Engineer: The target is a eukaryotic ubiquitin-like domain-containing protein: MFPIFVKTLTGETLTIDVCADYDVEYIKEVIEEKLGIFVEQQRLIWAGREIFYGTICSQNIAKESTLHVIFRFRGGD

The starting nanobody, numbered sequentially along its chain, is: QVQLVESGGGLVQPGRSLRLSCAASGYRVGHHPQAWYRQAPGKQRELVASIKILGKTNYADSVKGRFTISRDNGKNTVYLQMNSLKPEDTAVYYCNVLNYDYWGQGTQVTVSS

Structure prediction before any mutation:
């Protein structure tokens, strides 16, 4: 396992320990546990684009990478 | 290469139970969210149940309280226990990684008297 960082638009930074073969949805599940925000309300941004699929490794997310998350509340789509 | 093999379907009377199995290869079922979908003739495929990596489960309203999703990470297998089956549960059932497009042949469930 290795740490990655996820920053919110309001300035919080979360440290999340991941394995290379975990689905990137794991990041959203941890954010839900820590912040109480449903996975469906999260948009995870890596390398300038929203990511939806794949593993930590397949998205080229290395140790100590910084991702961003955007939250959408109520009236999902 | 991901392979998903659904089994356990059949023809049963209303009120009976079935347990579906999904044997996975090419990935670890505990490292991805898993889901069961179903598709009746002439209808779109719908999400029936899901289990998150951390173990939280979700169900469609039409099956809540009757169906249970589970997994056995040691056998790399996902299950759907279907109790109190109704004719409207008749469909081909598919397993998959949630939001992925790895579709197998599915397993037919027919609930009829």
């Amino acid at each position: 396992m290795f740490p990655i960082f996820v920053k919110t638009l309001t300035g919080e930074t979360l440290t999340i320990d991941v394995c290379a073969d975990y689905d990137v949805e794991y990041i959203k599940e941890v954010i839900e546990e820590k912040l109480g925000i449903f996975v469906e309300q999260q948009r995870l941004i890596w390398a300038g684009r929203e990511i939806f699929y794949g593993t930590i490794c397949s998205q080229n997310i290395a140790k100590e990478s910084t991702l961003h998350v955007i939250f959408r509340f109520r009236g999902g789509d | 290469q991901v392979q998903l093999v659904e089994s356990g379907g059949g023809l049963v009377q209303p009120g009976r139970s079935l347990r579906l199995s999904c044997a996975a290869s090419g990935y670890r079922v505990g490292h991805h969210p898993q889901a069961w979908y179903r598709q009746a003739p002439g209808k779109q495929r719908e999400l029936v149940a899901s289990i998150k990596i951390l173990g939280k489960t979700n169900y469609a309203d039409s099956v809540k309280g009757r169906f249970t999703i589970s997994r056995d990470n040691g056998k790399n297998t996902v299950y759907l226990q279907m109790n109190s089956l109704k004719p409207e549960d008749t469909a081909v059932y598919y397993c998959n990684v949630l939001n992925y497009d790895y579709w197998g042949q599915g397993t037919q469930v027919t609930v009829s008297s």

Analyst: Every structure here, and every gain, loss or tie, is a computational estimate rather than a measurement.

Engineer: The first step makes the replacements H32F and I53F in the binder. In CDR1, His32 hydrogen-bonds to target Asp23. In CDR2, Ile53 lies against target Tyr26 and Glu29, with a backbone hydrogen bond to the latter. Better, worse or a tie?

Analyst: Far worse, by prediction, so the starting design stays. No reliable complex emerges. A ring may be too bulky at 53, but the two effects can't be separated.

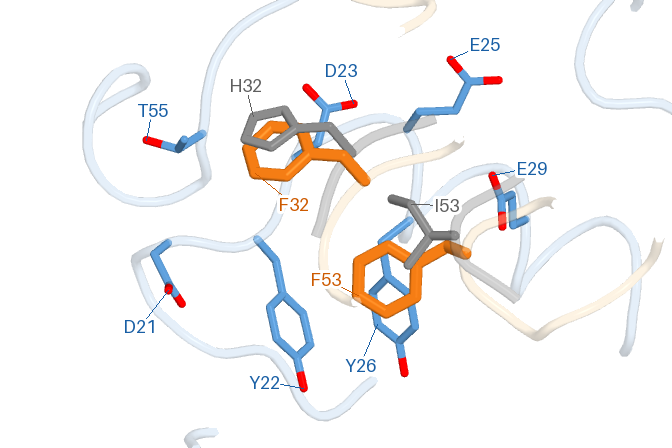
I53F and H32F near target Asp23, Tyr26 and Glu29, with old side chains gray, new ones orange and target residues blue. The close-ups each come from a single predicted structure, whose polar contacts are dashed; the text follows the consensus of the predictions, so the two can differ.

Engineer: Next are I53Y and Y100L. Ile53 has those same contacts. Tyr100, in CDR3, hydrogen-bonds to target Asp23 and the Gly54 backbone, and rests on target Tyr53. Is binding tighter?

Analyst: No, predicted binding is much weaker, and the binder has no dependable placement. Leucine lacks both ring and hydroxyl, while position 53 again gains bulk. Either could be responsible.

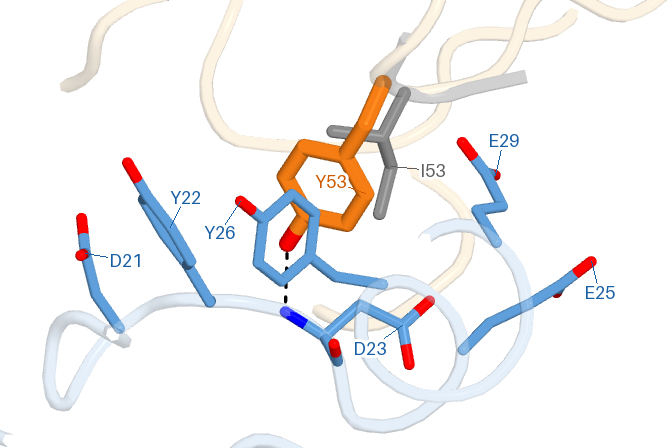
I53Y beside target Tyr26 and Glu29.

Engineer: What happens with N99D and Y100F? Binder Asn99 only grazes target Tyr53, while Tyr100 makes its two hydrogen bonds.

Analyst: Binding is expected to fall sharply, and the pose is uncertain. Phenylalanine keeps the ring but loses the hydroxyl, and aspartate brings negative charge toward an acidic surface. Both plausibly hurt.

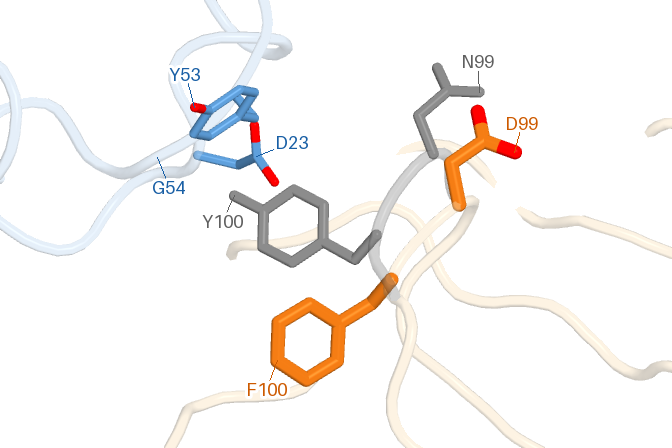
Y100F and N99D near target Asp23, Tyr53 and Gly54.

Engineer: Do H31K and Y100Q undermine the design? Binder His31 touches target Tyr22 and hydrogen-bonds to Asp21 and, backbone to backbone, Asp23. Tyr100 still reaches target Asp23, Tyr53 and Gly54.

Analyst: Yes, severely in the prediction, which settles on no clear arrangement. Flexible polar chains may be poor substitutes for rings that both pack and hydrogen-bond.

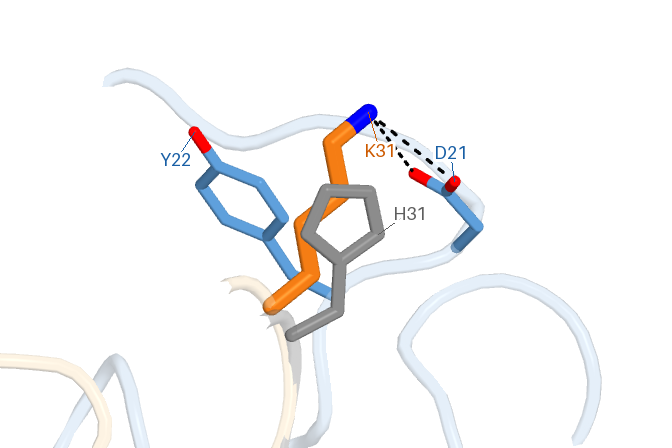
H31K beside target Asp21 and Tyr22.

Engineer: Take H32F with L98I. His32 bonds to target Asp23, and Leu98 in CDR3 has no lasting target contact. Does the binder hold on as well?

Analyst: Yes, and even better, as modelled, making this the best design so far. Phe32 gives up the hydrogen bond but lies against target Asp23 and Thr55, and binder Tyr100 now packs against Asp23 too. Ile98 makes no steady contact. Added packing may outweigh the lost bond, and I53F now looks the likelier problem in the first step.

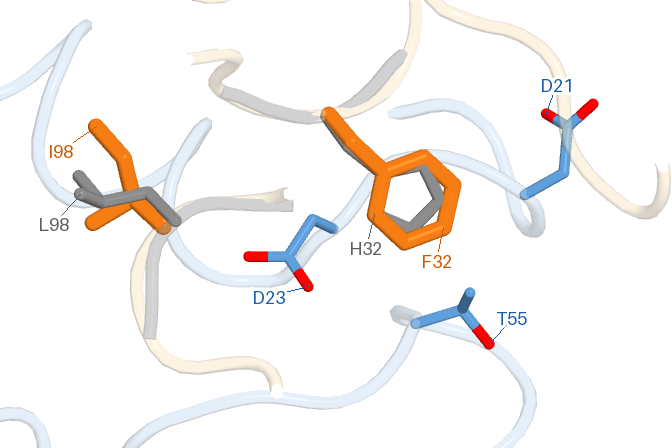
H32F and L98I, with target Asp21, Asp23 and Thr55.

Engineer: On that design, consider P33F, K52R and L54A. Binder Pro33 touches target Asp23 and Glu25. Lys52 lies along target Glu29 and forms a salt bridge with Glu32. Leu54 covers target Tyr26, Glu29, Val30 and Glu33. Is this a worse binder?

Analyst: Yes, it is predicted to bind worse. Arg52 keeps lysine's contacts, and binder Asn99 gains a hydrogen bond to target Glu25. But Phe33 loses Asp23, and Ala54 retains only a backbone bond to Glu29. Losing leucine's cover of the target helix is a likely cost.

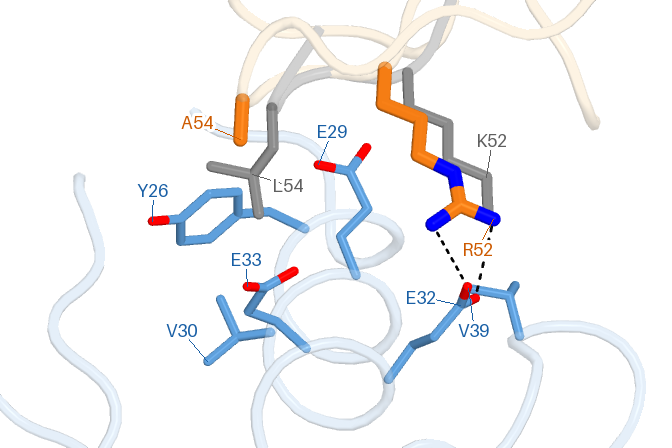
L54A and K52R near target Tyr26, Glu29, Val30, Glu32 and Glu33.

Engineer: How would you tag K52I with L54V? Lys52 pairs with target Glu32, and Leu54 spans that helix.

Analyst: Worse, in the prediction. Ile52 still touches target Glu29 but cannot form the salt bridge, and the shorter Val54 loses target Val30 and Glu33. Charge at 52 and reach at 54 may both matter.

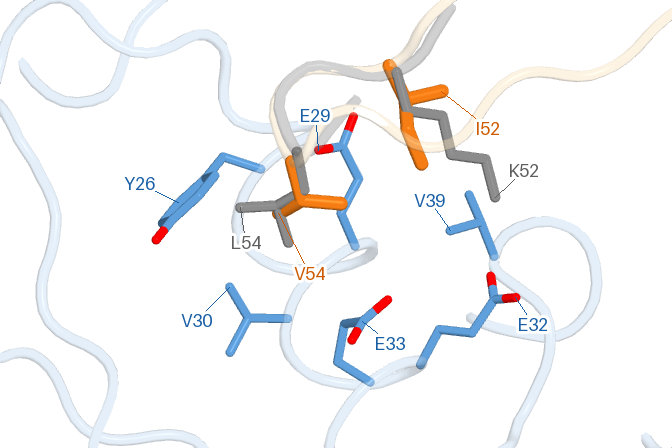
L54V and K52I near target Glu29, Val30, Glu32 and Glu33.

Engineer: Do I53N and Y100V bind more tightly? Ile53 sits on target Tyr26 and Glu29, and Tyr100 meets target Asp23, Tyr53 and Gly54.

Analyst: No, computed binding is far weaker, with no trustworthy pose. Asparagine is polar where isoleucine offered hydrophobic packing, and valine probably cannot fill tyrosine's space.

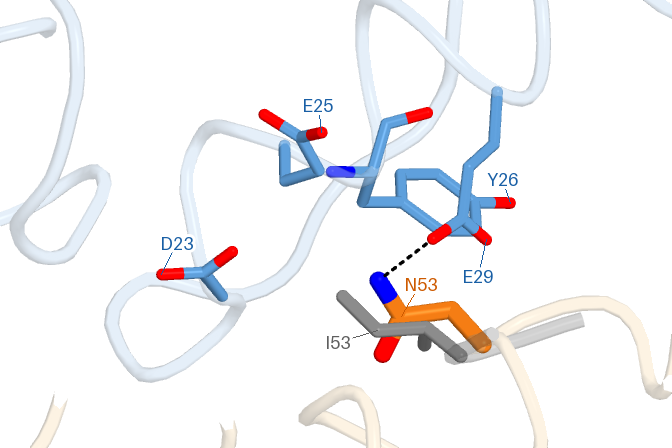
I53N beside target Tyr26 and Glu29.

Engineer: What happens when I53N comes with Y100I, replacing the same two contact residues?

Analyst: Predicted binding drops steeply, and the placement is again unresolved. The extra carbon at 100 brings no rescue, though the shared Asn53 could mask a difference.

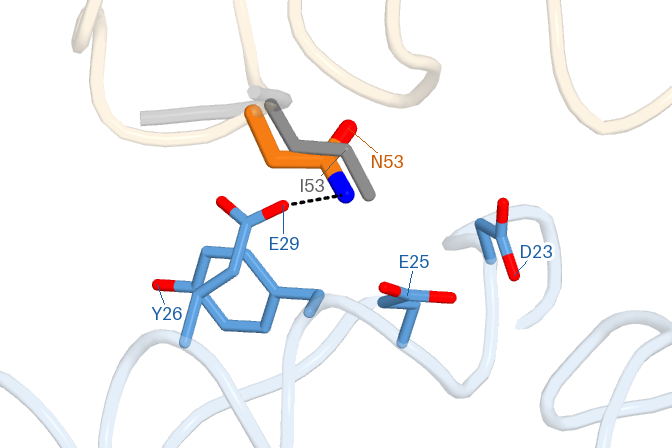
I53N with target Glu25, Tyr26 and Glu29.

Engineer: Do P33F, K52L and I53V undermine the best design so far? Pro33 touches target Asp23 and Glu25, Lys52 bridges to Glu32, and Ile53 meets Tyr26 and Glu29.

Analyst: Yes, the modelled loss is large. Phe33 shifts onto target Glu25, Tyr26 and Glu29, and binder Asn99 gains hydrogen bonds to target Glu25 and the Phe52 backbone. However, the salt bridge goes, Val53 stops packing against Glu29, and binder His31 and Tyr100 lose packing on Asp21 and Asp23, respectively. The new contacts apparently cannot compensate.

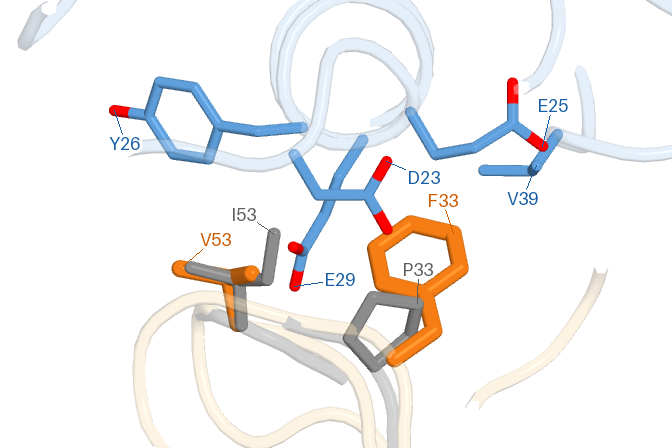
P33F and I53V near target Asp23, Glu25, Tyr26 and Glu29.

Engineer: Now F32Y, N99P and Y100H. Phe32 rests on target Asp23 and Thr55, Asn99 brushes target Glu25, Phe52 and Tyr53, and Tyr100 bonds to target Asp23 and Gly54. Does it hold on as well?

Analyst: No, far less well by prediction, and no convincing complex forms. Proline could distort CDR3 and histidine lacks tyrosine's reach, but no single replacement can be blamed.

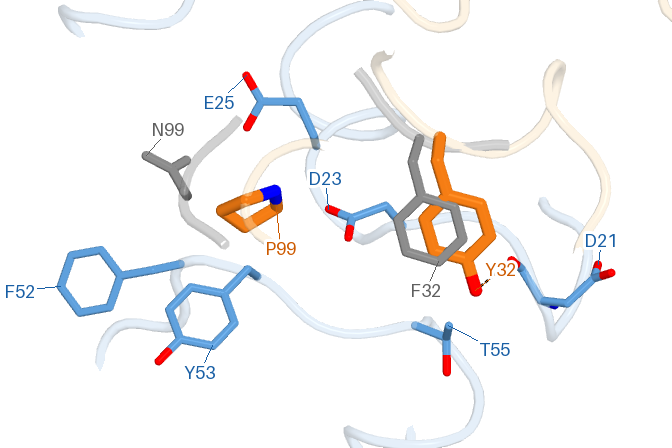
F32Y and N99P near target Asp23, Glu25, Tyr53 and Thr55.

Engineer: Is it a worse binder after P33A and Q34N? Pro33 contacts target Asp23 and Glu25, while neighboring Gln34 has no steady contact.

Analyst: No, it is predicted to bind better and becomes the best design so far. Ala33 only skims target Glu29, and Asn34 stays off the target. Elsewhere, binder Arg28 gains a salt bridge to target Asp21, and Asn99 a hydrogen bond to Glu25. The benefit may be indirect, with CDR1 settling differently.

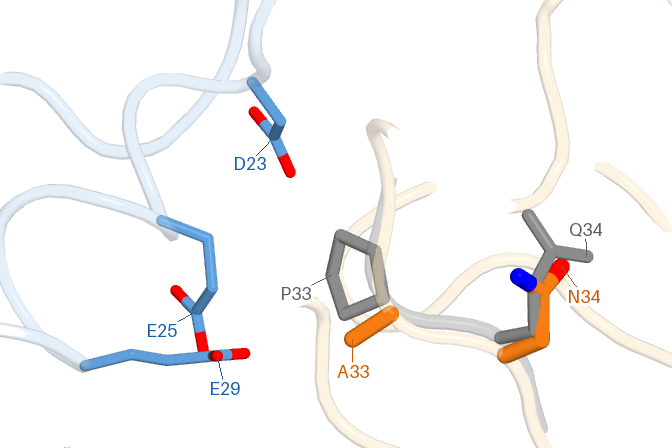
P33A and Q34N, with target Asp23, Glu25 and Glu29.

Engineer: From there, K52G and N99R. Lys52 pairs with target Glu32, and Asn99 now bonds to target Glu25. Better, worse or a tie?

Analyst: Much worse, as computed. Arg99 forms a salt bridge with Glu25 but sits near the target's positively charged Lys28. Gly52 loses the Glu32 pairing, and binder Arg28 and His31 lose their bonds to target Asp21. Those losses and the repulsion probably outweigh the new bridge.

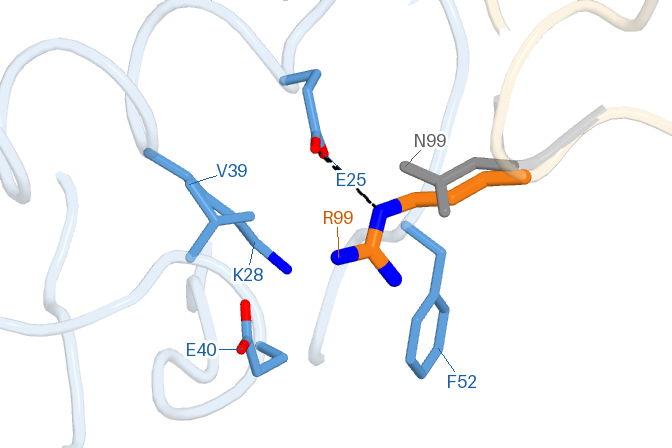
N99R near target Glu25 and Lys28.

Engineer: Do I53L and N99P tighten binding? Ile53 now touches target Glu25, Tyr26 and Glu29, and Asn99 bonds to Glu25.

Analyst: No, binding is expected to be much weaker, without a credible pose. Leucine branches differently from isoleucine and may fit poorly, while proline cannot donate a hydrogen bond and constrains the loop.

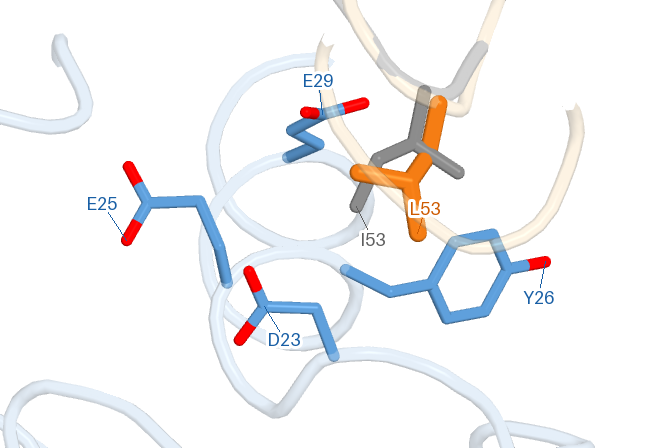
I53L beside target Glu25, Tyr26 and Glu29.

Engineer: What happens with I98L and Y100W? Ile98 just grazes target Asp23, and Tyr100 engages target Asp23, Tyr53 and Gly54.

Analyst: Binding likely falls a long way in the model. Leu98 has no steady contact. Trp100 still bonds to Asp23 and packs against all three residues, but loses the hydrogen bond to the Gly54 backbone. That bond may matter, though the contacts hardly explain so large a drop.

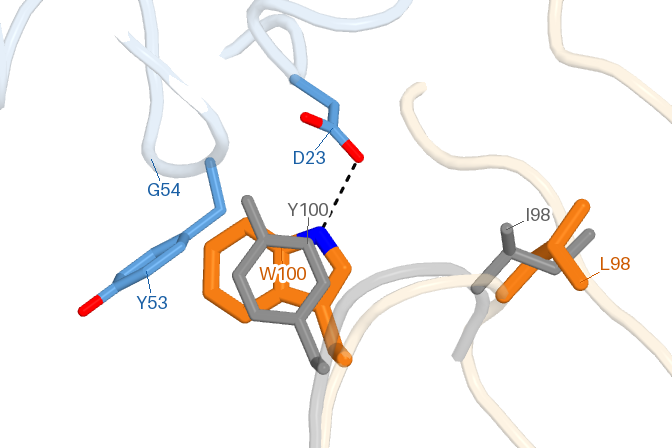
Y100W and I98L near target Asp23, Tyr53 and Gly54.

Engineer: Do R28T, K52R and I98L undermine the best design so far? Binder Arg28 forms a salt bridge with target Asp21, Lys52 forms one with Glu32, and Ile98 brushes Asp23.

Analyst: No, they are predicted to build on it, and all three are kept. Arg52 preserves the contacts with target Glu29 and Glu32. Thr28 gives up its salt bridge, Leu98 has no steady contact, and Asn99 loses its bond to target Glu25, so contacts don't explain the gain. With I98L tolerated here, Y100W probably caused the previous drop.

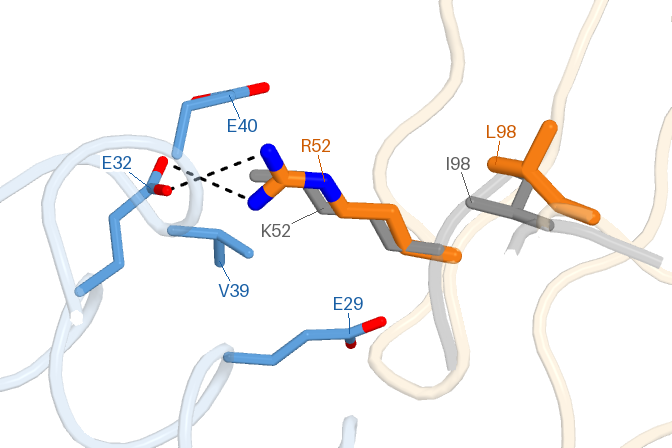
K52R and I98L, with target Glu29 and Glu32.

Engineer: Which design is best overall?

Analyst: That one, carrying R28T, H32F, P33A, Q34N and K52R, with Leu98 restored. It has a confidently modelled interface and is predicted to bind far better than the start: QVQLVESGGGLVQPGRSLRLSCAASGYTVGHFANAWYRQAPGKQRELVASIRILGKTNYADSVKGRFTISRDNGKNTVYLQMNSLKPEDTAVYYCNVLNYDYWGQGTQVTVSS

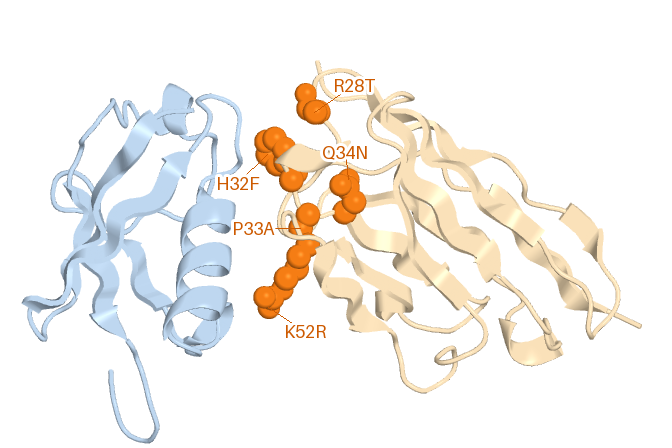
The whole final complex, with the target pale blue, the binder pale orange and side chains that differ from the start as orange spheres.

Engineer: What does this target want from a binder?

Analyst: Along its acidic helix, the predictions favor positive charges at binder positions 52 and 56, both pairing with target Glu32. Between them, hydrophobic Ile53 and Leu54 cover target Tyr26 and Glu29, and their backbones bond to Glu29. Around target Asp23, they favor rings: His31 also bonding to Asp21, Phe32 reaching Thr55, and Tyr100 resting on target Tyr53 and bonding to Asp23 and Gly54. A small residue suits binder position 33.

They argue against replacing Ile53 or Tyr100, shortening Leu54, removing the charge at 52, or putting phenylalanine at 33 or proline or a charge at 99. Since replacements always came in groups, each preference is an inference.